# Mutating a nanobody against a Bacteroidota general stress protein

The target was a general stress protein from Bacteroidota, possibly a single domain of it.

Target sequence: MFHIMKTSEDLQAALDASQEKPIVIFKHSATCPFSAAAQIEVAHAKHDLDVYGIVLQYTPDLKMEIAEKLDVEHQSPQAITVYKGKAVNHYWRGDIQERTLKNEVKELTEA

Starting nanobody (the binder), numbered sequentially like the target: QVQLQESGGGLVQPGGSLRLSCAASGTSYSVSSMGWYRQAPGKERELVASIRLYRPIKYAESVEGRFTISRDNVKNTLYLQMNSLKPEDTAMYYCRDFITESWGQGTQVTVSS

All structures and effects on binding below are a prediction model's estimates, and none was measured.

## Y29L, S33N, L53F and T100D

In the starting binder, Y29 of CDR1 rested against target Y91 and D95. The other three residues made only faint contact: S33 with target E107, L53 with target V88 and L108, and the binder's T100 with the target's own T100.

Predicted affinity fell, and the starting design was kept. The variant could not be placed reliably on the target. Losing the aromatic ring at position 29 may have mattered, but four simultaneous mutations left the cause open.

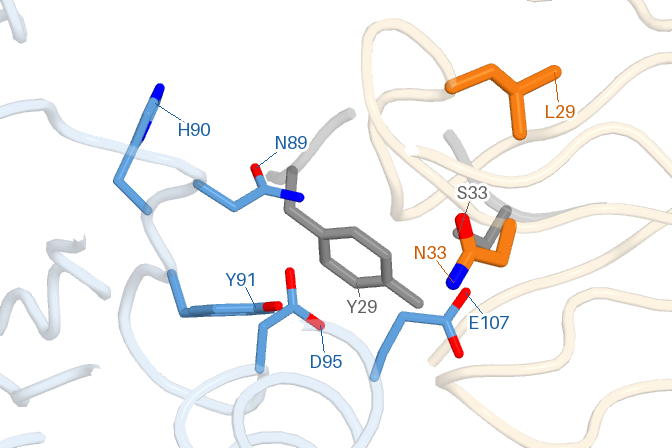
Y29L and S33N laid onto the starting pose near target N89, Y91, D95 and E107, with old side chains gray, new ones orange and target residues blue. Only one of the repeated predictions is pictured each time, with dashes for its possible hydrogen bonds; only those that persist from model to model count as bonds in the text.

## S32N

Binder S32, in CDR1, had no consistent contact with the target. Replacing it with asparagine improved predicted binding, and this variant became the best design so far.

N32 brushed V88 and N89 on a target strand, while I99 in the binder's CDR3 gained packing against target T100. The longer side chain may have helped the binder settle, although such light contact explained little by itself.

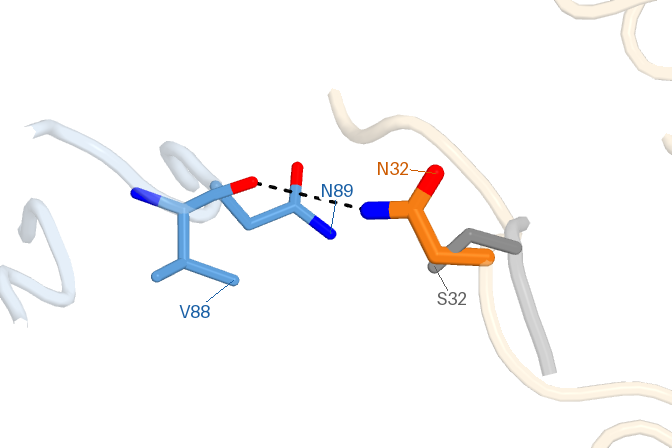
S32N beside target V88 and N89.

## N32L

Binder N32, with its light contact to target V88 and N89, was next changed to leucine. Predicted binding was essentially unchanged, so asparagine stayed.

Leucine grazed the same residues. It is similar in size to asparagine but has no hydrogen-bonding side chain, which suggested that reach mattered more here than polarity.

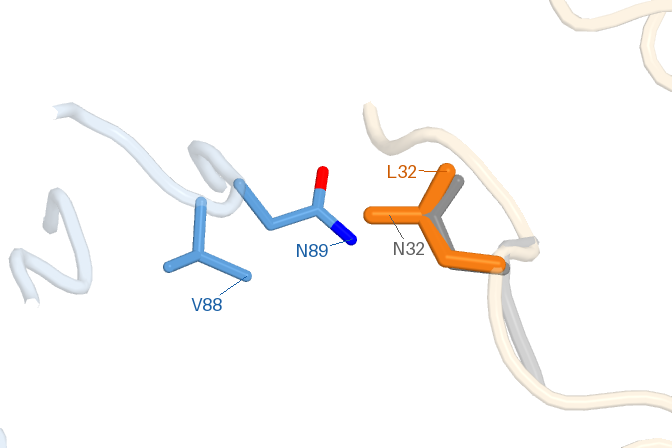
N32L beside target V88 and N89.

## S30E

Binder S30, in CDR1, hydrogen-bonded through its backbone to target N89. Glutamate in its place was predicted to destabilize the complex and was not retained.

The backbone bond survived, but binder I99 no longer packed against target N103. An added negative charge may have been unwelcome on a target with several acidic residues at the site, though the local contacts showed no direct cause.

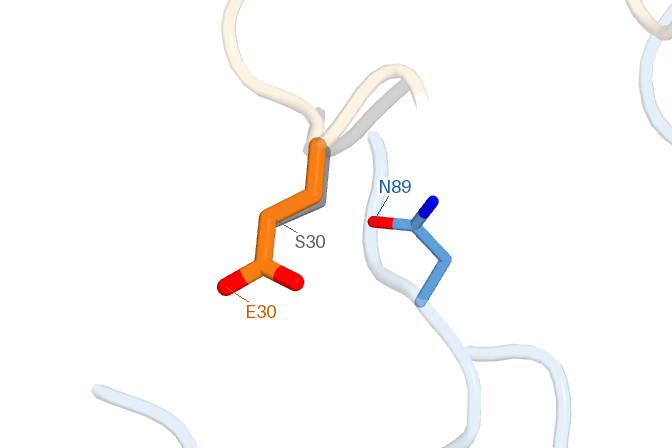
S30E next to target N89.

## Y54D

In CDR2, binder Y54 lay against L108 of the target helix. With aspartate there, predicted affinity fell, and tyrosine was kept.

D54 made no lasting contact with the target. A short, charged side chain prefers water to a leucine surface, so the likely cost was the loss of hydrophobic packing.

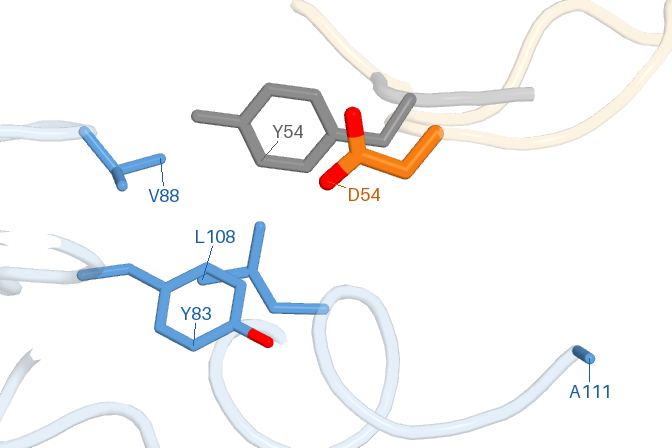
Y54D with target Y83, V88, L108 and A111.

## T27K, S28M, S30L and R55I

Binder T27 skimmed target D95, while S28 hydrogen-bonded to D95 and to the backbone of W92, against which it also packed. Binder S30 made its backbone bond to target N89. Binder R55 formed a salt bridge and a hydrogen bond with target E107 and rested on A111.

Predicted binding was greatly reduced, and the variant was discarded. No dependable binding geometry emerged. Removing polar side chains from two loops at once could have been responsible, but no single mutation could be blamed.

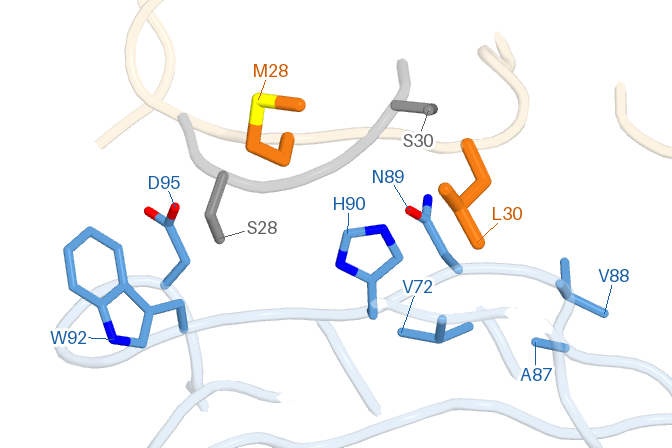
S28M and S30L laid onto the earlier design's pose near target N89, H90, W92 and D95.

## S30L, L53F, R55D and E101Y

Binder S30 and R55 held target N89 and E107 as before. Binder L53 lightly touched target V88 and L108, and binder E101 lightly touched target R99 and N103.

Together the mutations were predicted to destabilize the complex severely, and none was kept. The variant's position on the target was uncertain. R55D put a negative charge where a positive one had paired with target E107, so repulsion was one plausible contributor.

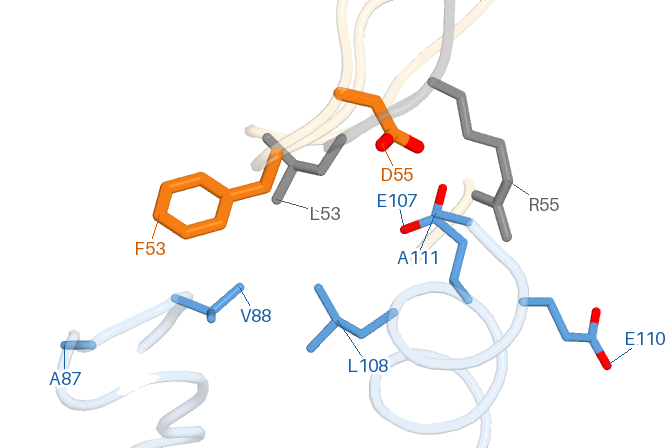
R55D and L53F with target V88, E107, L108, E110 and A111.

## S28Y, N32L, R55M and I99L

Binder S28 engaged target W92 and D95, N32 brushed target V88 and N89, and R55 paired with target E107. Binder I99 sat against T100, N103, E104 and E107 of the target helix, with a backbone hydrogen bond to N103.

Predicted affinity fell sharply, leaving the S32N variant as the best design so far. The model found no convincing arrangement for the complex. Since N32L had been tolerated alone, the cause more likely lay in the other mutations or in the combination.

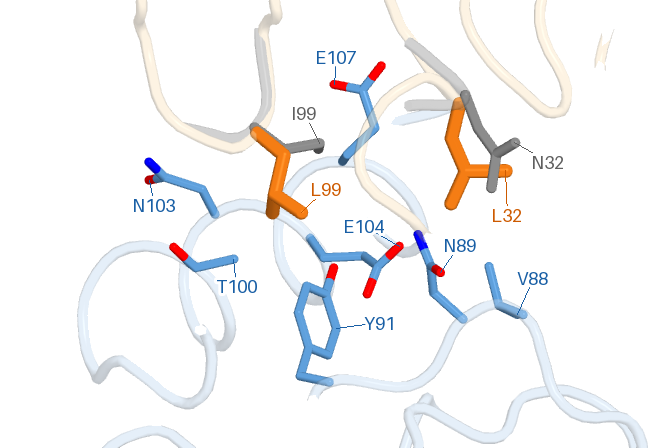
I99L and N32L laid onto the earlier design's pose near target V88, N89, T100, N103, E104 and E107.

## Y54V

Binder Y54, which packed against target L108, was replaced with valine. Predicted affinity rose, and the variant became the best design so far, carrying S32N and Y54V.

V54 kept the L108 contact. Its neighbor L53 now packed against target E107 and L108 and made a backbone hydrogen bond to E107, while binder R55 gave up its bonds to E107. A compact hydrophobic side chain apparently let CDR2 fit the helix more closely. The result with aspartate indicated that small size alone was not enough.

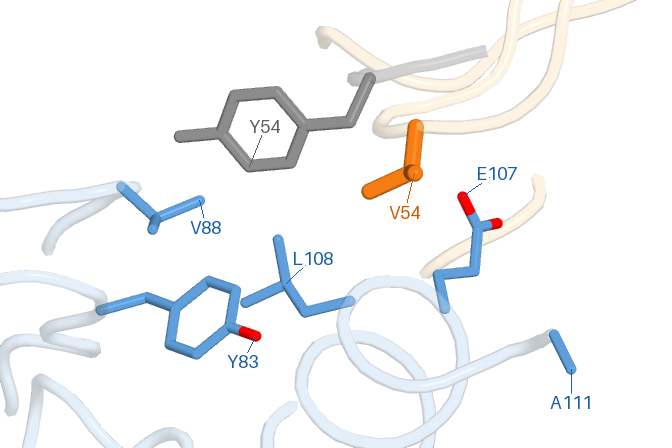
Y54V with target V88, E107, L108 and A111.

## S28V, S30F, S33G and F98I

In the updated design, binder S28 rested on target W92, S30 kept its backbone bond to target N89, and S33 hydrogen-bonded to target E107. Binder F98, in CDR3, just reached target N103 and E107.

Predicted binding was much reduced, and the mutations were dropped. The variant had no well-defined placement. Glycine could not supply the serine hydroxyl at position 33, but that loss could not be separated from the other changes.

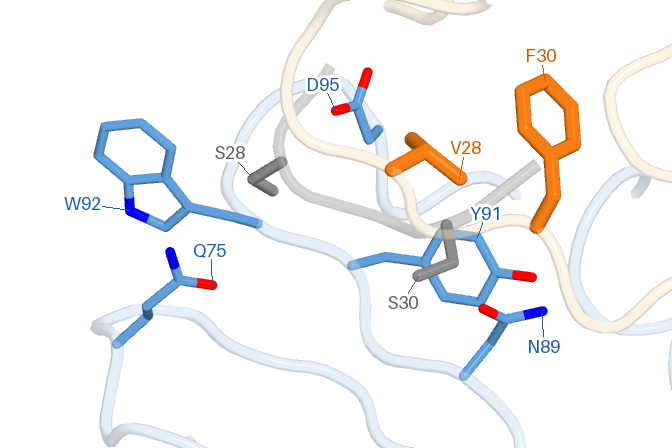
S28V and S30F with target Q75, N89, Y91, W92 and D95.

## S28T

Binder S28, lying against target W92, gained a methyl group by mutation to threonine. Predicted affinity held about level, and serine was retained.

T28 only grazed target Q75 and H90, while the binder's framework residue Q1 gained a backbone hydrogen bond to target D95. These small shifts may have offset one another.

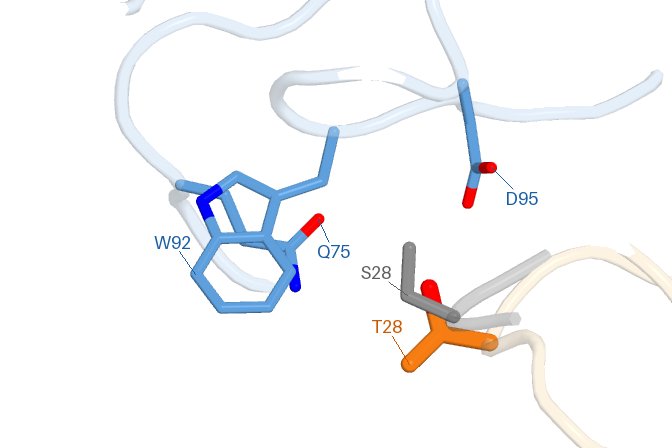
S28T near target Q75, W92 and D95.

## S28N

The same serine on target W92 was changed to asparagine. Predicted binding was again about the same, and the mutation was not adopted.

N28 made light contact with target Q75, H90 and W92, and binder Q1 again bonded to D95. Position 28 thus seemed to accept several small polar residues.

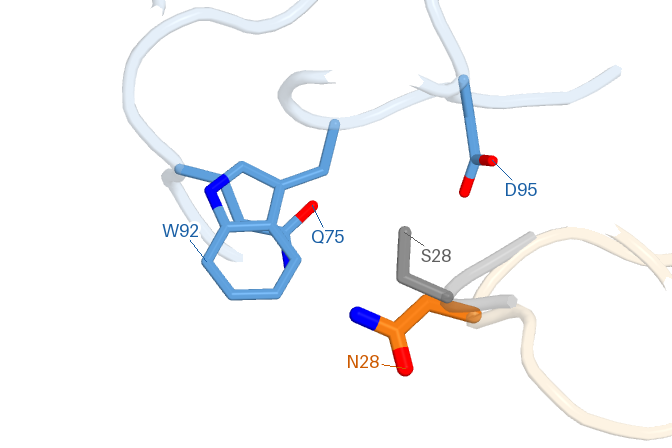
S28N near target Q75, W92 and D95.

## T100V

Binder T100, in CDR3, only just met target T100. Valine, which has the same shape without the hydroxyl, left the predicted stability of the complex much as it was, so threonine remained.

The faint contact persisted, although binder S28 lost its packing on target W92. Neither the hydroxyl nor that packing appeared essential.

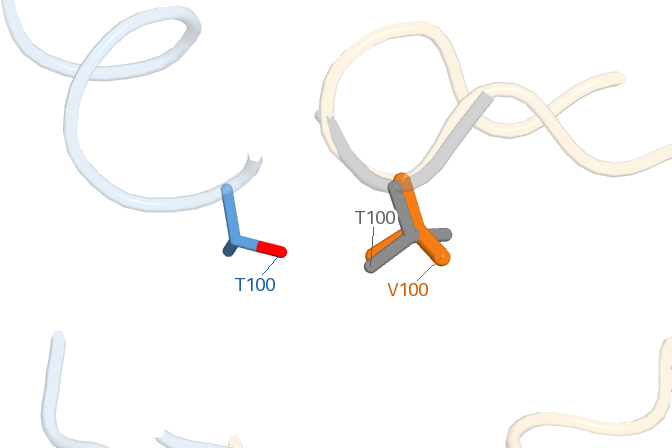
Binder T100V opposite target T100.

## S33R

Binder S33 hydrogen-bonded to target E107. When it became arginine, predicted affinity fell steeply, and the variant was set aside.

R33 packed against target E104 and formed a salt bridge with it. However, the serine's bond to E107 was gone, as were binder L53's contacts with target E107 and L108. The long side chain probably pushed CDR2 away from the helix, costing more than the new charge pair returned.

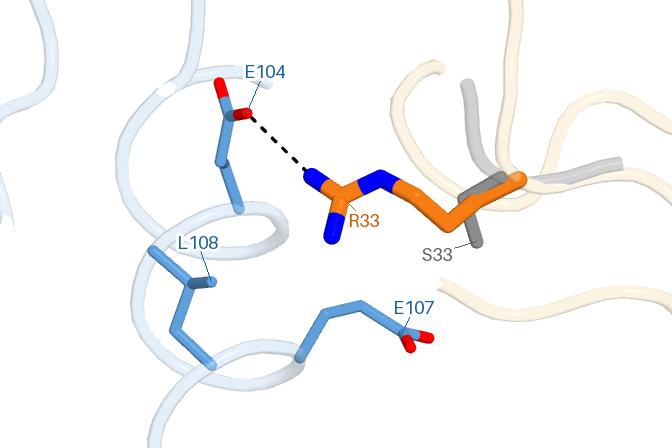
S33R with target E104, E107 and L108.

## R55T

Binder R55 at this stage formed a salt bridge with E110, near the target's C-terminus. Predicted binding was little changed by threonine, and arginine stayed.

T55 merely brushed target E110 and A111. The lost bridge was probably worth little, as is common for charge pairs exposed to water at the rim of an interface.

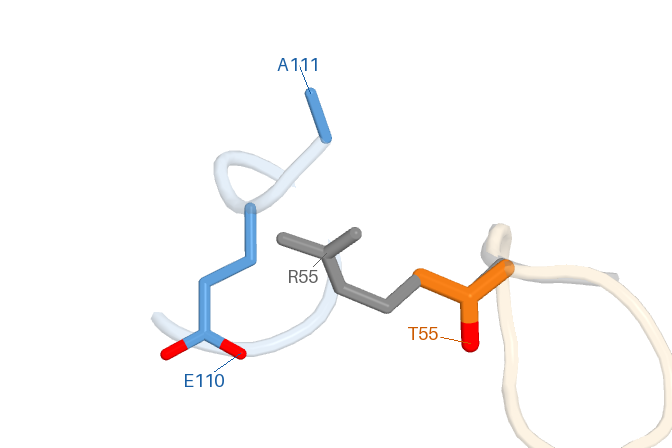
R55T beside target E110 and A111.

## S30R

Binder S30, whose backbone bonded to target N89, was mutated to arginine. The variant was predicted to bind about equally well and was not carried forward.

The backbone bond remained, and binder T100 gained one to target R99. Because a long side chain was tolerated here, the earlier penalty for glutamate more likely reflected charge than size, although that comparison preceded Y54V.

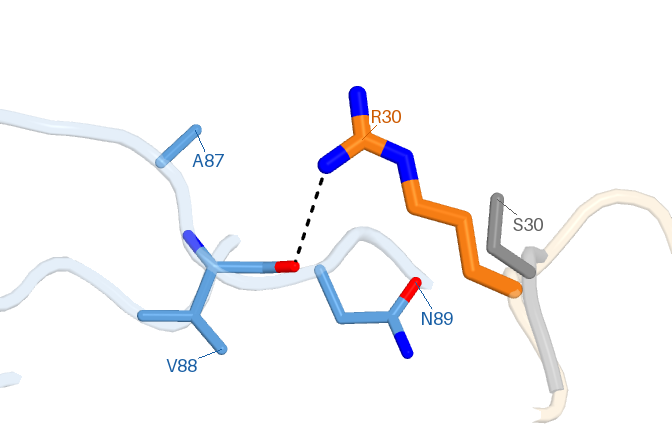
S30R with target A87, V88 and N89.

## R52S

Binder R52, in CDR2, formed a salt bridge with target E107. Shortening it to serine was predicted to destabilize the complex greatly, so arginine was kept.

S52 had no steady partner, and binder S33 and L53 also lost their hold on E107. Binder R55 formed a replacement salt bridge, which did not compensate. R52 therefore appeared to organize a network around this glutamate, unlike the dispensable bridge from R55 to target E110.

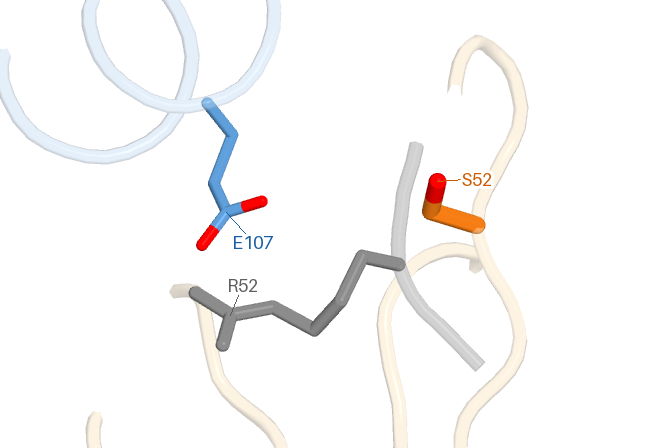
R52S facing target E107.

## G26D, V31L, I99V and T100V

Binder G26 and V31, in CDR1, had no regular target contacts. Binder I99 packed against target T100, E104 and E107, with a backbone bond to N103, and binder T100 grazed target T100.

Predicted binding was improved, and all four mutations were kept. D26 and L31 still made no steady contact, and V100 stayed marginal. V99 retained the backbone bond and the packing on target T100 and E104. Binder S33 now packed against target E107, whereas V99 and L53 no longer did, and S28 lost its packing on target W92. The contacts did not clearly explain the gain. T100V had been neutral alone, but the other mutations were never isolated.

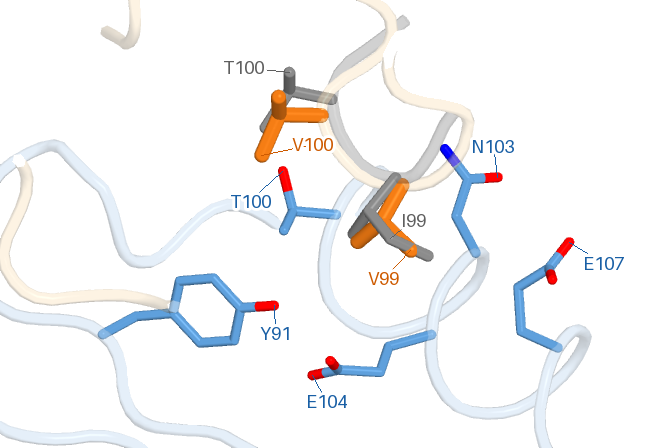
Binder I99V and T100V with target Y91, T100, N103, E104 and E107.

## The final design

The best design overall carried G26D, V31L, S32N, Y54V, I99V and T100V. Its predicted affinity was far above that of the starting nanobody, and its interface was modelled with confidence.

Final sequence: QVQLQESGGGLVQPGGSLRLSCAASDTSYSLNSMGWYRQAPGKERELVASIRLVRPIKYAESVEGRFTISRDNVKNTLYLQMNSLKPEDTAMYYCRDFVVESWGQGTQVTVSS

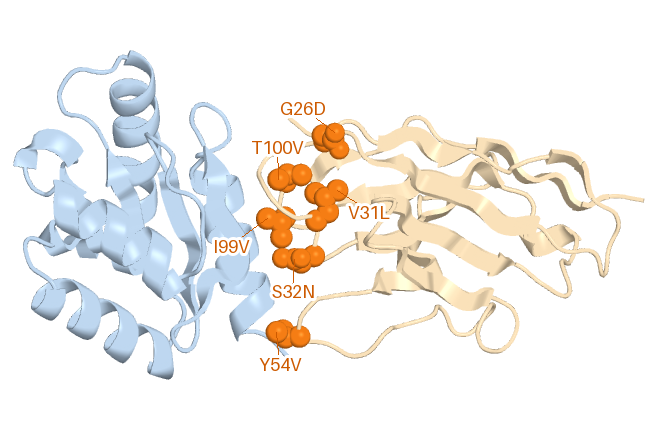
The whole final complex, with the target pale blue, the binder pale orange and side chains that differ from the start as orange spheres.

## What the target asks of a binder

The predictions favored a binder built around E107 and L108 on the target helix. E107 was best served by arginine at binder position 52, supported by a small hydrogen-bonding serine at 33. L108 preferred a compact hydrophobic residue at binder position 54.

Further along the helix, binder V99 packed against target T100 and E104 and bonded through its backbone to N103, while binder E101 paired with target R99. On the strand side, binder Y29 lay against target Y91 and D95, and the backbone of S30 held target N89. Positions 29, 99 and 101 were never varied alone, so their side-chain preferences remained uncertain. Binder position 32 favored a medium-sized residue, polar or not, and positions 28, 55 and 100 tolerated modest substitutions.

The predictions argued against acidic residues at binder positions 30 and 54, a long side chain such as arginine at 33, and removal of R52. They favored preserving the network around target E107 over adding a salt bridge elsewhere.